Designing a minibinder against a putative VirB7 lipoprotein

The target is the putative type IV secretion system lipoprotein VirB7 from Mucilaginibacter, possibly just one domain of it. The binder is a helical protein of 85 residues. Every structure and outcome here is computed, with no measurement of affinity behind it.

Target sequence: MRKIFLFAFAALALTACNDPKSQEKAILDDVIKIHDSVMTYDDQLMHNKMKLDTLMNIAKNEEAKARIKDLVGRLNKADSSMSNWMNKFDAAQKGKSHTEIMNYLSEQKKQVKAIDSVVKSAVTESAEYLKPFKK

Starting binder: MDSRAFREAILKLKGNPSNPEEVRELIRKFGLDSEDRELLARRLAEVRFELFYFYQQGVLSEEEAERIFDAILEAVEEIRRRRSQ

The two are predicted to dock like this:
């Protein structure tokens, strides 16, 4: 195969990726990738919450109780934010123009990025607190 | 959780939306039998999200997505009824 022939094939593929439907799919794929990243924290979120609930039952120190309550609250809020976002998400966008779809998906990408940050923070902070209590 | 594995499990119900063995396996593997109401609500939101995504992608028809969701909900409700005995 000639190098010129291969280059022309690659250029044609790039042009096809710029149509309105391809642009909508690309940003939707970004949203889904972020959603999938958030979902990787589910098991650790649940595990950390269960460990903190157990520690709360035996805690005697008021400062420790307050910290545990704060961490559980952050984990619960992170989980609710993700559930609410998923329940409201409308991937189909029936009857919407290209501009409306791009604006919607751009906004959803911003929202799920913020949720990703909140989930990671809640999981990381609770994991750090739990380190000395391993098992 | 592994979102790819979750999508694959949901997709196994295409063509067999009410397959009781596949529905039970999905429920067990992905915590849809949880007694924690917040976790269960989170996992049901995920089921709805993935079915809606499959519908938008043309992988499932609206009817197929509805039948799969109904089969999962019915199985979840049955588990909860049995626990309240």
């Amino acid at each position: 195969m000639r190098k010129i022939f291969l280059f022309a094939f690659a250029a044609l593929a790039l042009t096809a990726c710029n149509d309105p439907k391809s642009q909508e799919k690309a940003i939707l794929d970004d949203v889904i990738k972020i959603h999938d990243s958030v979902m990787t924290y589910d098991d650790q979120l649940m595990h950390n919450k269960m460990k903190l609930d157990t520690l709360m039952n035996i805690a005697k120190n008021e400062e420790a109780k307050a910290r545990i309550k704060d961490l559980v609250g952050r984990l619960n809020k992170a989980d609710s934010s993700m559930s609410n976002w998923m329940n409201k998400f409308d991937a189909a966008q029936k009857g919407k123009s290209h501009t409306e779809i791009m604006n919607y998906l751009s906004e959803q990408k911003k929202q799920v990025k913020a949720i990703d940050s909140v989930v990671k923070s809640a999981v990381t902070e609770s994991a750090e607190y739990l380190k000395p209590f391993k098992k | 959780m592994d979102s790819r594995a979750f999508r694959e499990a949901i997709l196994k119900l295409k063509g067999n939306p009410s397959n009781p063995e596949e529905v039970r396996e999905l429920i067990r593997k992905f915590g849809l039998d949880s007694e924690d109401r917040e976790l269960l609500a989170r996992r049901l939101a995920e089921v709805r999200f993935e079915l809606f995504y499959f519908y938008q992608q043309g992988v499932l028809s609206e009817e197929e997505a509805e039948r799969i969701f109904d089969a999962i909900l019915e199985a979840v409700e049955e588990i909860r009824r049995r626990r309240s005995q």

The site is a helical surface with an adjoining loop, running from target F89 to K94. It includes the target's hydrophobic I32, M39, W85 and M86, the acidic D36, D42, D43 and D79, and the basic K49. The binder lays its third helix across this surface, with further contacts from its N-terminus and first helix. Each trial makes one or more swaps in the incumbent, the best design so far, and is judged against it.

Trial 1. What does L39F do in the binder's third helix?

Result: computed binding goes up. Leucine rests against target M46, and phenylalanine keeps that partner, while binder D36 now reaches M46 too. The broader ring probably covers the methionine better. L39F is carried forward.

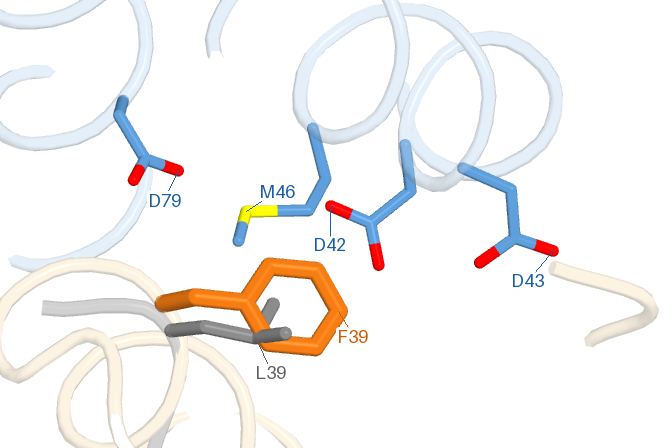
L39F is shown near target D42, D43, M46 and D79, with the old side chain gray, the new one orange and target residues blue, as in all the close-ups. Each close-up shows one of several predicted models, with close polar atoms joined by dashes; the text goes by what most predictions agree on, which may be fewer bonds.

Trial 2. What happens when E38R reverses a charge next door?

Result: computed binding falls steeply. The glutamate only grazes target K49 and D79. Arginine hydrogen-bonds to target N76 but brings a positive charge close to K49, and binder D36 loses its salt bridge to that lysine. Repulsion is a plausible cause.

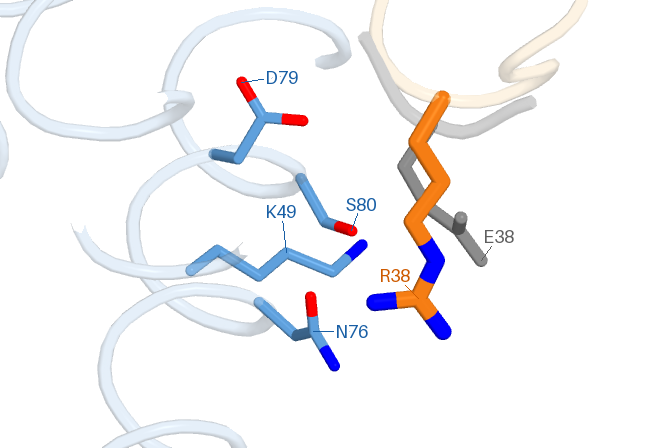
E38R is shown with target K49, N76, D79 and S80.

Trial 3. How does the combination M1F+R42E+Y55F fare?

Result: the calculation disfavors it. Binder F1 keeps the methionine's contacts with target M39 and adds a backbone hydrogen bond to D42. Binder R42 has salt bridges to target D42 and D79, whereas glutamate confronts both with their own charge. Y55F removes a hydrogen bond to target K94. The charge reversal is a natural suspect, but these swaps are not tested separately.

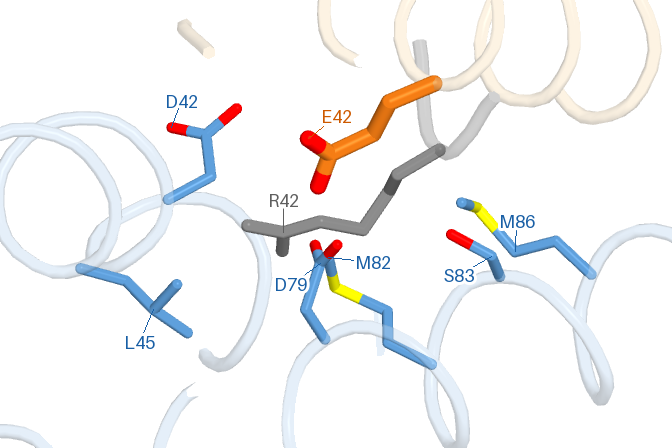
R42E is shown among target D42, D79, M82, S83 and M86.

Trial 4. What comes of Q56Y, toward the end of the third helix?

Result: computed binding is essentially unchanged. Glutamine lies against target A91 and A92, and tyrosine keeps both while extending to L28. The added contact brings no clear benefit, so the incumbent stays.

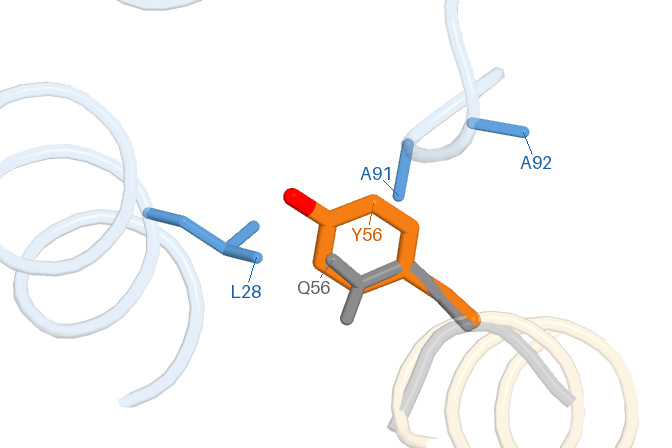
Q56Y is shown beside target L28, A91 and A92.

Trial 5. How does S3K, in the first helix, suit target D36?

Result: computed binding goes down. Serine already touches that aspartate, and lysine adds a salt bridge. Meanwhile binder M1 gains a backbone hydrogen bond to target D42 but stops packing against M39, and binder Q56 leaves target A92. The new charge pair may not repay these shifts.

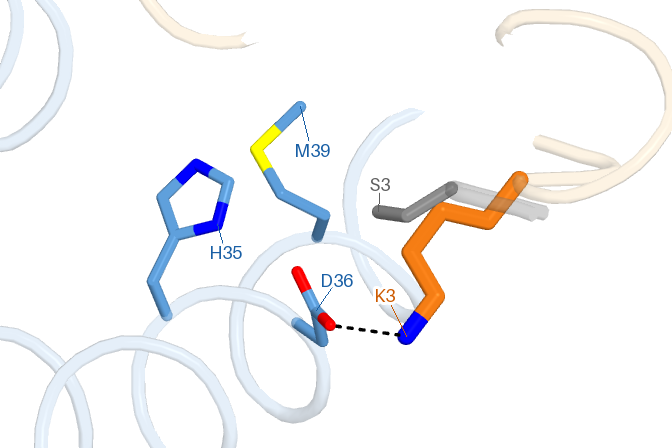
S3K is shown with target H35, D36 and M39.

Trial 6. What if E38M makes position 38 neutral and hydrophobic?

Result: the swap is strongly disfavored by the calculation. The binder can no longer be placed reliably, so there are no new contacts to read. Since methionine is uncharged, repulsion cannot be the whole story at this position, and the glutamate itself seems to contribute.

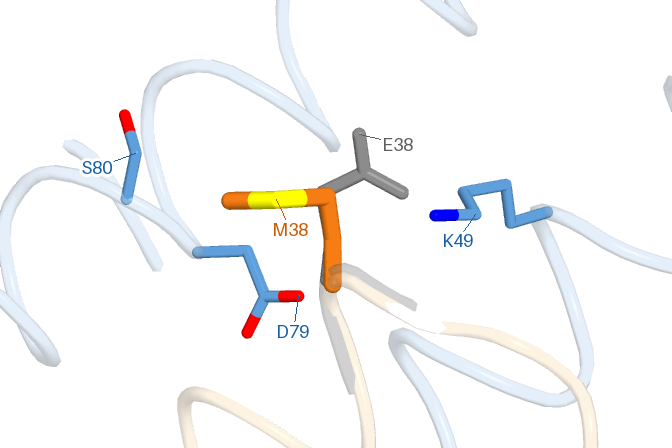
E38M, laid onto the earlier design's pose, is shown with target K49, D79 and S80.

Trial 7. And what of a large aromatic there, E38W?

Result: computed binding drops sharply. The binder adopts a different pose, with tryptophan against target I32, H35, W85, M86 and F89 and hydrogen-bonded to H35. This is the patch that binder F49 occupies in the starting design. One well-packed residue can evidently come at the expense of the wider interface.

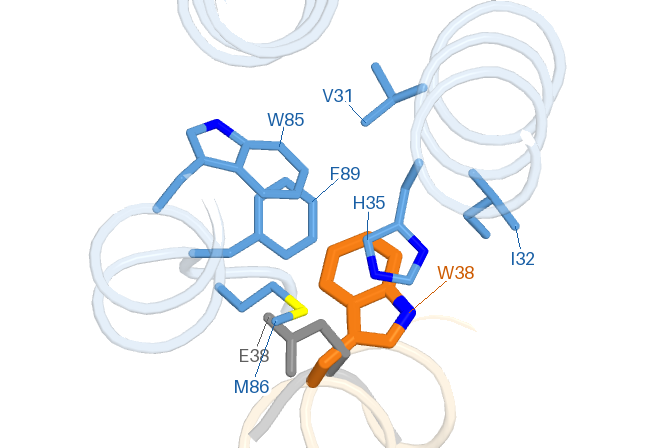
E38W is shown with target I32, H35, W85, M86 and F89, the old binder laid onto the new pose.

Trial 8. What does F52Q do opposite the target's loop?

Result: the calculation favors it. Phenylalanine merely leans on target D90. Glutamine packs against D90 and A91 and hydrogen-bonds to the backbone of F89, D90 and A91, while binder Y55 picks up target A92. Exposed loop backbone offers polar groups that an amide can pair with and a phenyl ring cannot, which likely explains the gain. The incumbent now carries L39F+F52Q.

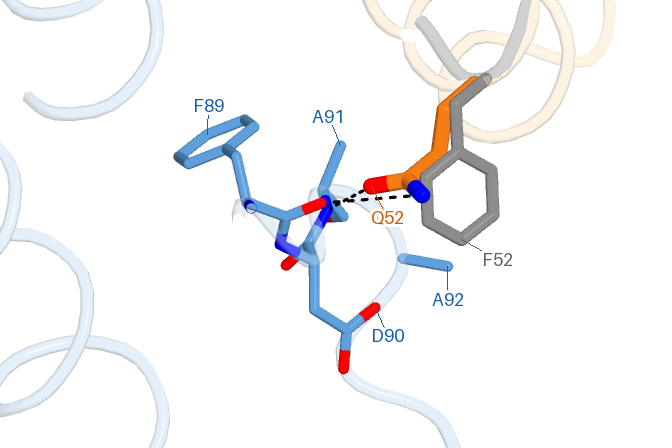
F52Q is shown alongside target F89, D90, A91 and A92.

Trial 9. How does E38R behave in this new incumbent?

Result: computed binding goes down. Here the glutamate forms a salt bridge with target K49 and touches N76. Arginine finds a hydrogen bond to target S80, but replaces attraction to K49 with like charge. Every replacement so far fits a preference for an acid here.

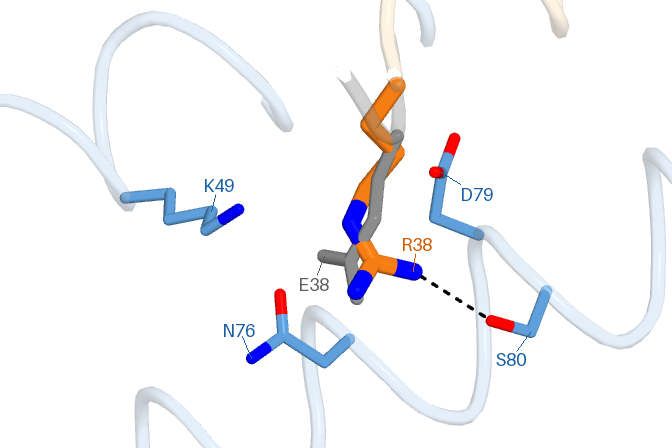
E38R is shown amid target K49, N76, D79 and S80.

Trial 10. What follows from R42M on its own?

Result: a large fall in computed binding. Arginine bridges target D42 and D79 and packs against M82. Methionine cannot form those salt bridges, and the variant has no dependable pose. In this incumbent, the charge pairs appear to help hold the helix in place.

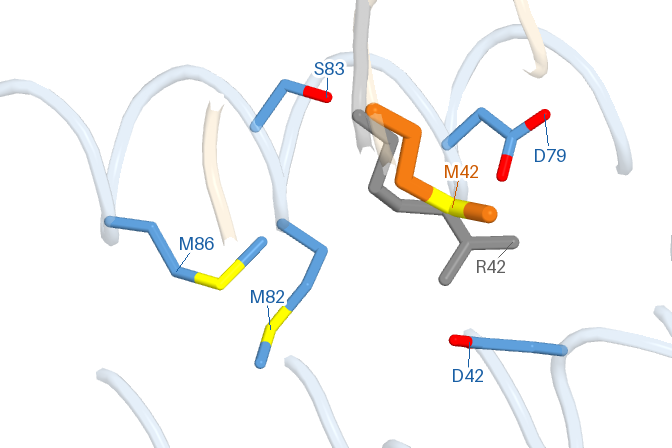
R42M, laid onto the earlier design's pose, is shown with target D42, D79, M82, S83 and M86.

Trial 11. What does A45I do in the middle of the interface?

Result: the calculation heavily disfavors it. Alanine sits against target S83 and M86, and with isoleucine no convincing complex emerges. The helices probably approach too closely here for a branched side chain.

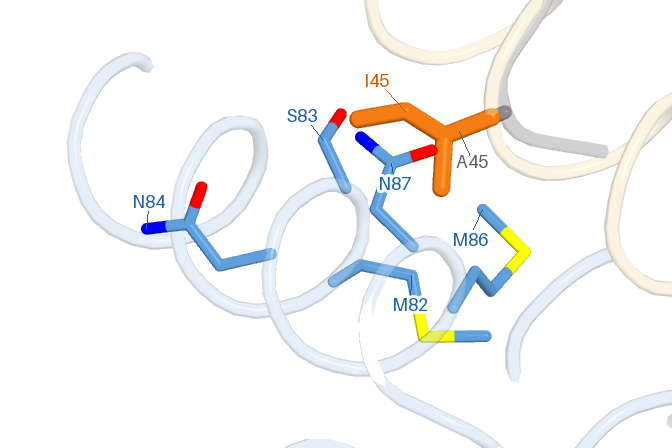
A45I, laid onto the earlier design's pose, is shown with target M82, S83, M86 and N87.

Trial 12. How is E46Q, an amide in place of an acid, received?

Result: computed binding declines. Glutamine retains the glutamate's packing against target M39 and M86 and also touches H35, though binder D36 slips off target M46. The local contacts do not explain the decline, but the lost charge may matter.

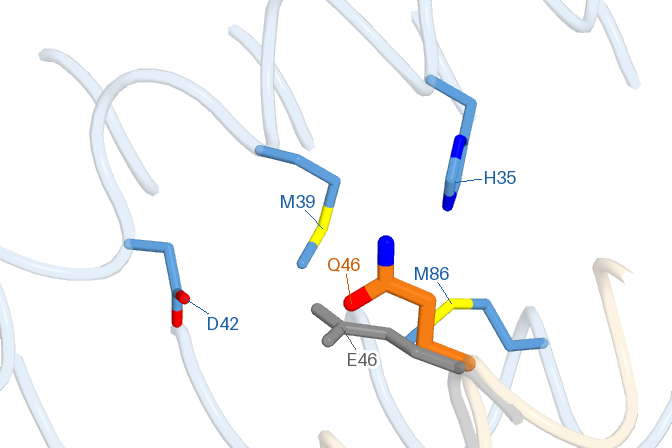
E46Q is shown with target H35, M39, D42 and M86.

Trial 13. What is the effect of shortening a side chain with R48A?

Result: it is disfavored by the calculation. Arginine lies along target N87 and hydrogen-bonds to the backbone of M86 and N87, where a target helix is ending. Alanine makes no lasting contact. Carbonyls at a helix end often lack partners, so a long, positive donor likely suits this spot.

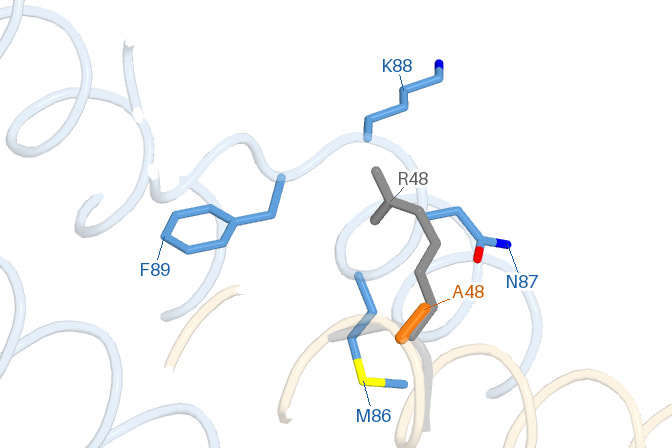
R48A is shown near target M86, N87, K88 and F89.

Trial 14. How about a ring at the same position, R48Y?

Result: computed binding goes far down, and the binder's placement becomes uncertain. Bulk alone does not replace arginine. Like alanine, tyrosine presumably cannot reproduce its backbone hydrogen bonds, and the rigid ring may also fit poorly.

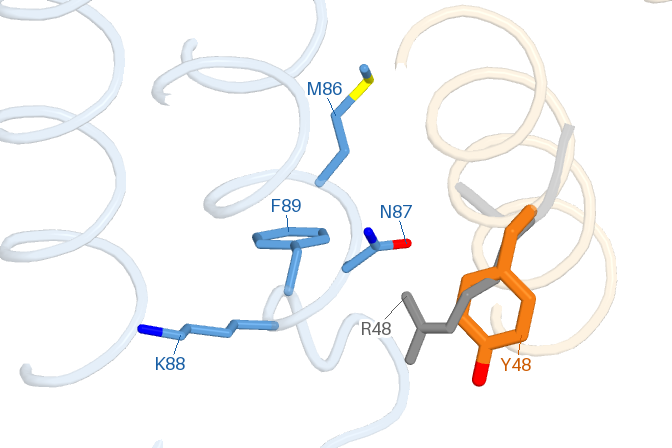
R48Y, laid onto the earlier design's pose, is shown with target M86, N87, K88 and F89.

Trial 15. What happens with E46M, which faces two target methionines?

Result: the calculation strongly disfavors the swap. The new side chain touches target M39 and M86 just as glutamate does, while binder M1 loses its packing on M39. That hardly accounts for so large a drop. Together with E46Q, it suggests that polarity helps here and a carboxylate helps most, perhaps through target H35, to which E46 hydrogen-bonds in the starting design.

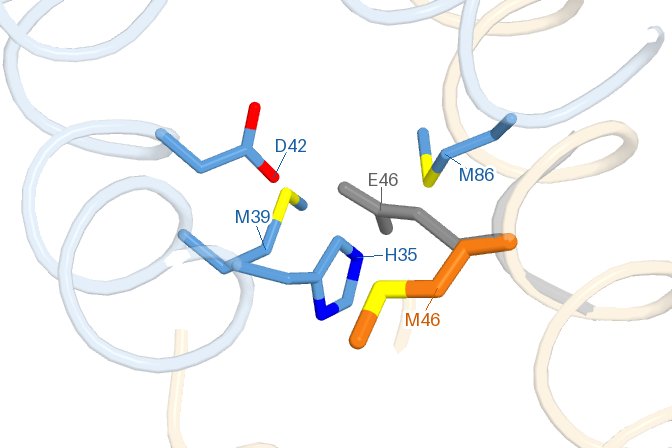
E46M is shown with target H35, M39, D42 and M86.

Trial 16. Where does E38R+A41G+A75I take the design?

Result: computed binding falls a long way. Arginine again sets like charge beside target K49, and both binder E38 and binder D36 lose their salt bridges to it. Glycine gives up the alanine's faint contact with target S83, and binder position 75, in the fourth helix, has no regular target contact before or after. E38R is disfavored alone, but the other swaps may add to the loss.

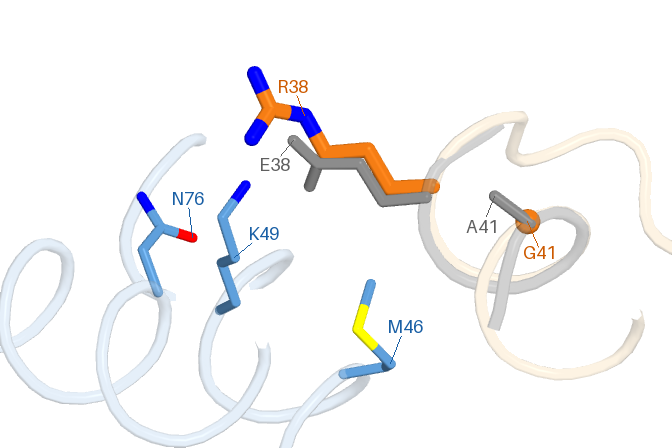
E38R and A41G are shown with target M46, K49 and N76, the old binder laid onto the new pose.

Trial 17. What does A41G+R42M+Q56Y produce?

Result: computed binding rises, and all three swaps enter the incumbent. Binder position 42 trades its salt bridges to target D42 and D79 for packing against M39, D42, S83 and M86. Glycine, like alanine, only brushes target S83. Tyrosine keeps target A91 and exchanges A92 for L28, and binder M1 gains a backbone hydrogen bond to target D42.

Recall that R42M alone is strongly disfavored, and that Q56Y alone makes no difference in an earlier incumbent. Glycine may let the helix settle so that methionine reaches its new partners, but no variant isolates that effect. The credit belongs to the combination.

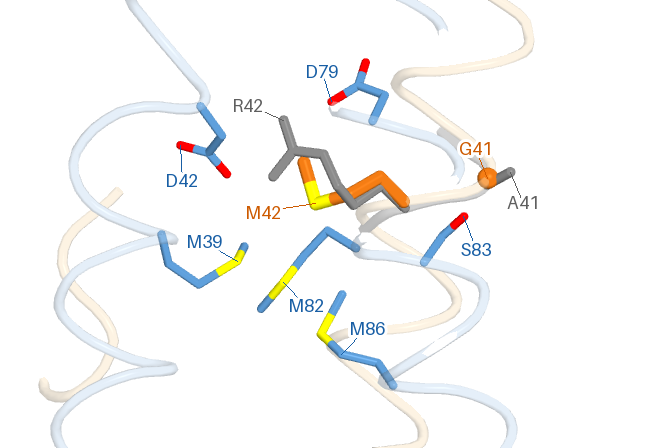
R42M and A41G are shown with target M39, D42, D79, M82, S83 and M86.

Trial 18. How does M1R+R48K+E50K, which adds positive charge, fare?

Result: the set is strongly disfavored by the calculation. Binder R1 forms a salt bridge with target D43 but gives up the methionine's contacts with M39 and D42. Binder K48 hydrogen-bonds to the backbone of target N87 but no longer to M86. E50K turns like charge near target D36 into a salt bridge, yet binder S3 and R7 both lose that aspartate. The new charge pairs seem to displace better contacts, though no single swap can be blamed.

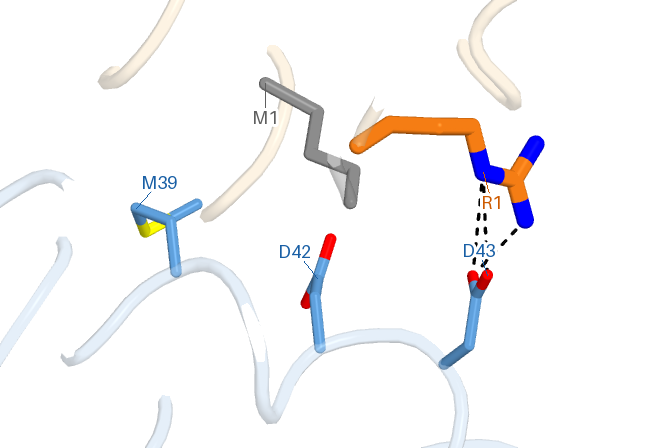
M1R is shown with target M39, D42 and D43.

Trial 19. What is the outcome of E38R+A45S+F49S?

Result: computed binding plunges, and no trustworthy pose is found. The swaps remove the binder's E38 salt bridge to target K49, put a hydroxyl against target S83 and M86, and strip away the ring that covers target I32, H35, W85, M86 and F89. Losing that ring is plausibly costly, but its share cannot be separated from the others.

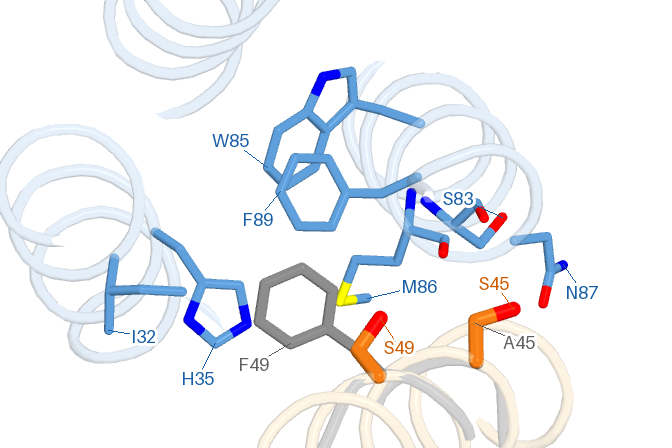
F49S and A45S, laid onto the earlier design's pose, are shown with target I32, H35, S83, W85, M86 and F89.

The best design overall comes from trial 17 and carries L39F+A41G+R42M+F52Q+Q56Y. Its computed binding is far above that of the start, and its interface is predicted with confidence.

Final binder: MDSRAFREAILKLKGNPSNPEEVRELIRKFGLDSEDREFLGMRLAEVRFELQYFYYQGVLSEEEAERIFDAILEAVEEIRRRRSQ

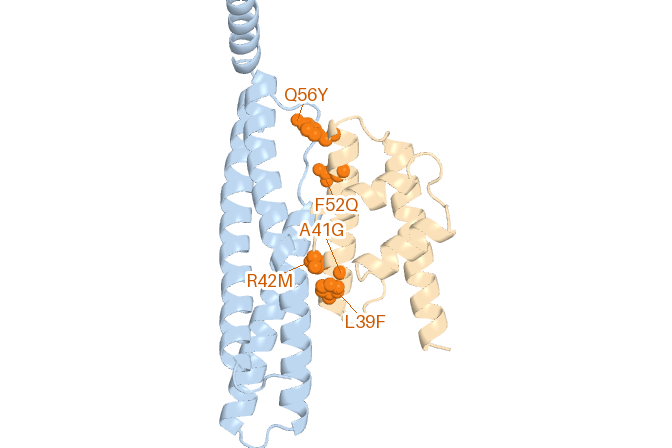
The whole final complex is shown with the target pale blue, the binder pale orange and the side chains that differ from the start as orange spheres.

So what does this target want from a binder? The predictions favor a helix with hydrophobic contacts along its face and well-placed polar partners around them. Binder F49 fills the patch around target W85 and F89, with Y53 nearby on L28 and I32, although neither is tested alone. Phenylalanine is favored over leucine at binder position 39, against target M46, and a small alanine over isoleucine at 45. Methionine at 42 is favored in the company of G41 and Y56; without them, arginine is preferred.

Among the binder's polar positions, the predictions favor glutamate at 38 for target K49, glutamate at 46 near target H35, arginine at 48 for the backbone of target M86 and N87, and glutamine at 52 for the backbone of the target's loop. They argue against positive or hydrophobic residues at 38, neutral ones at 46, bulk at 45, and shortening or aromatic replacement at 48. They also discourage adding positive charge near the binder's N-terminus simply because the target is acidic there, since the variants that gain such salt bridges lose other contacts and computed binding goes down.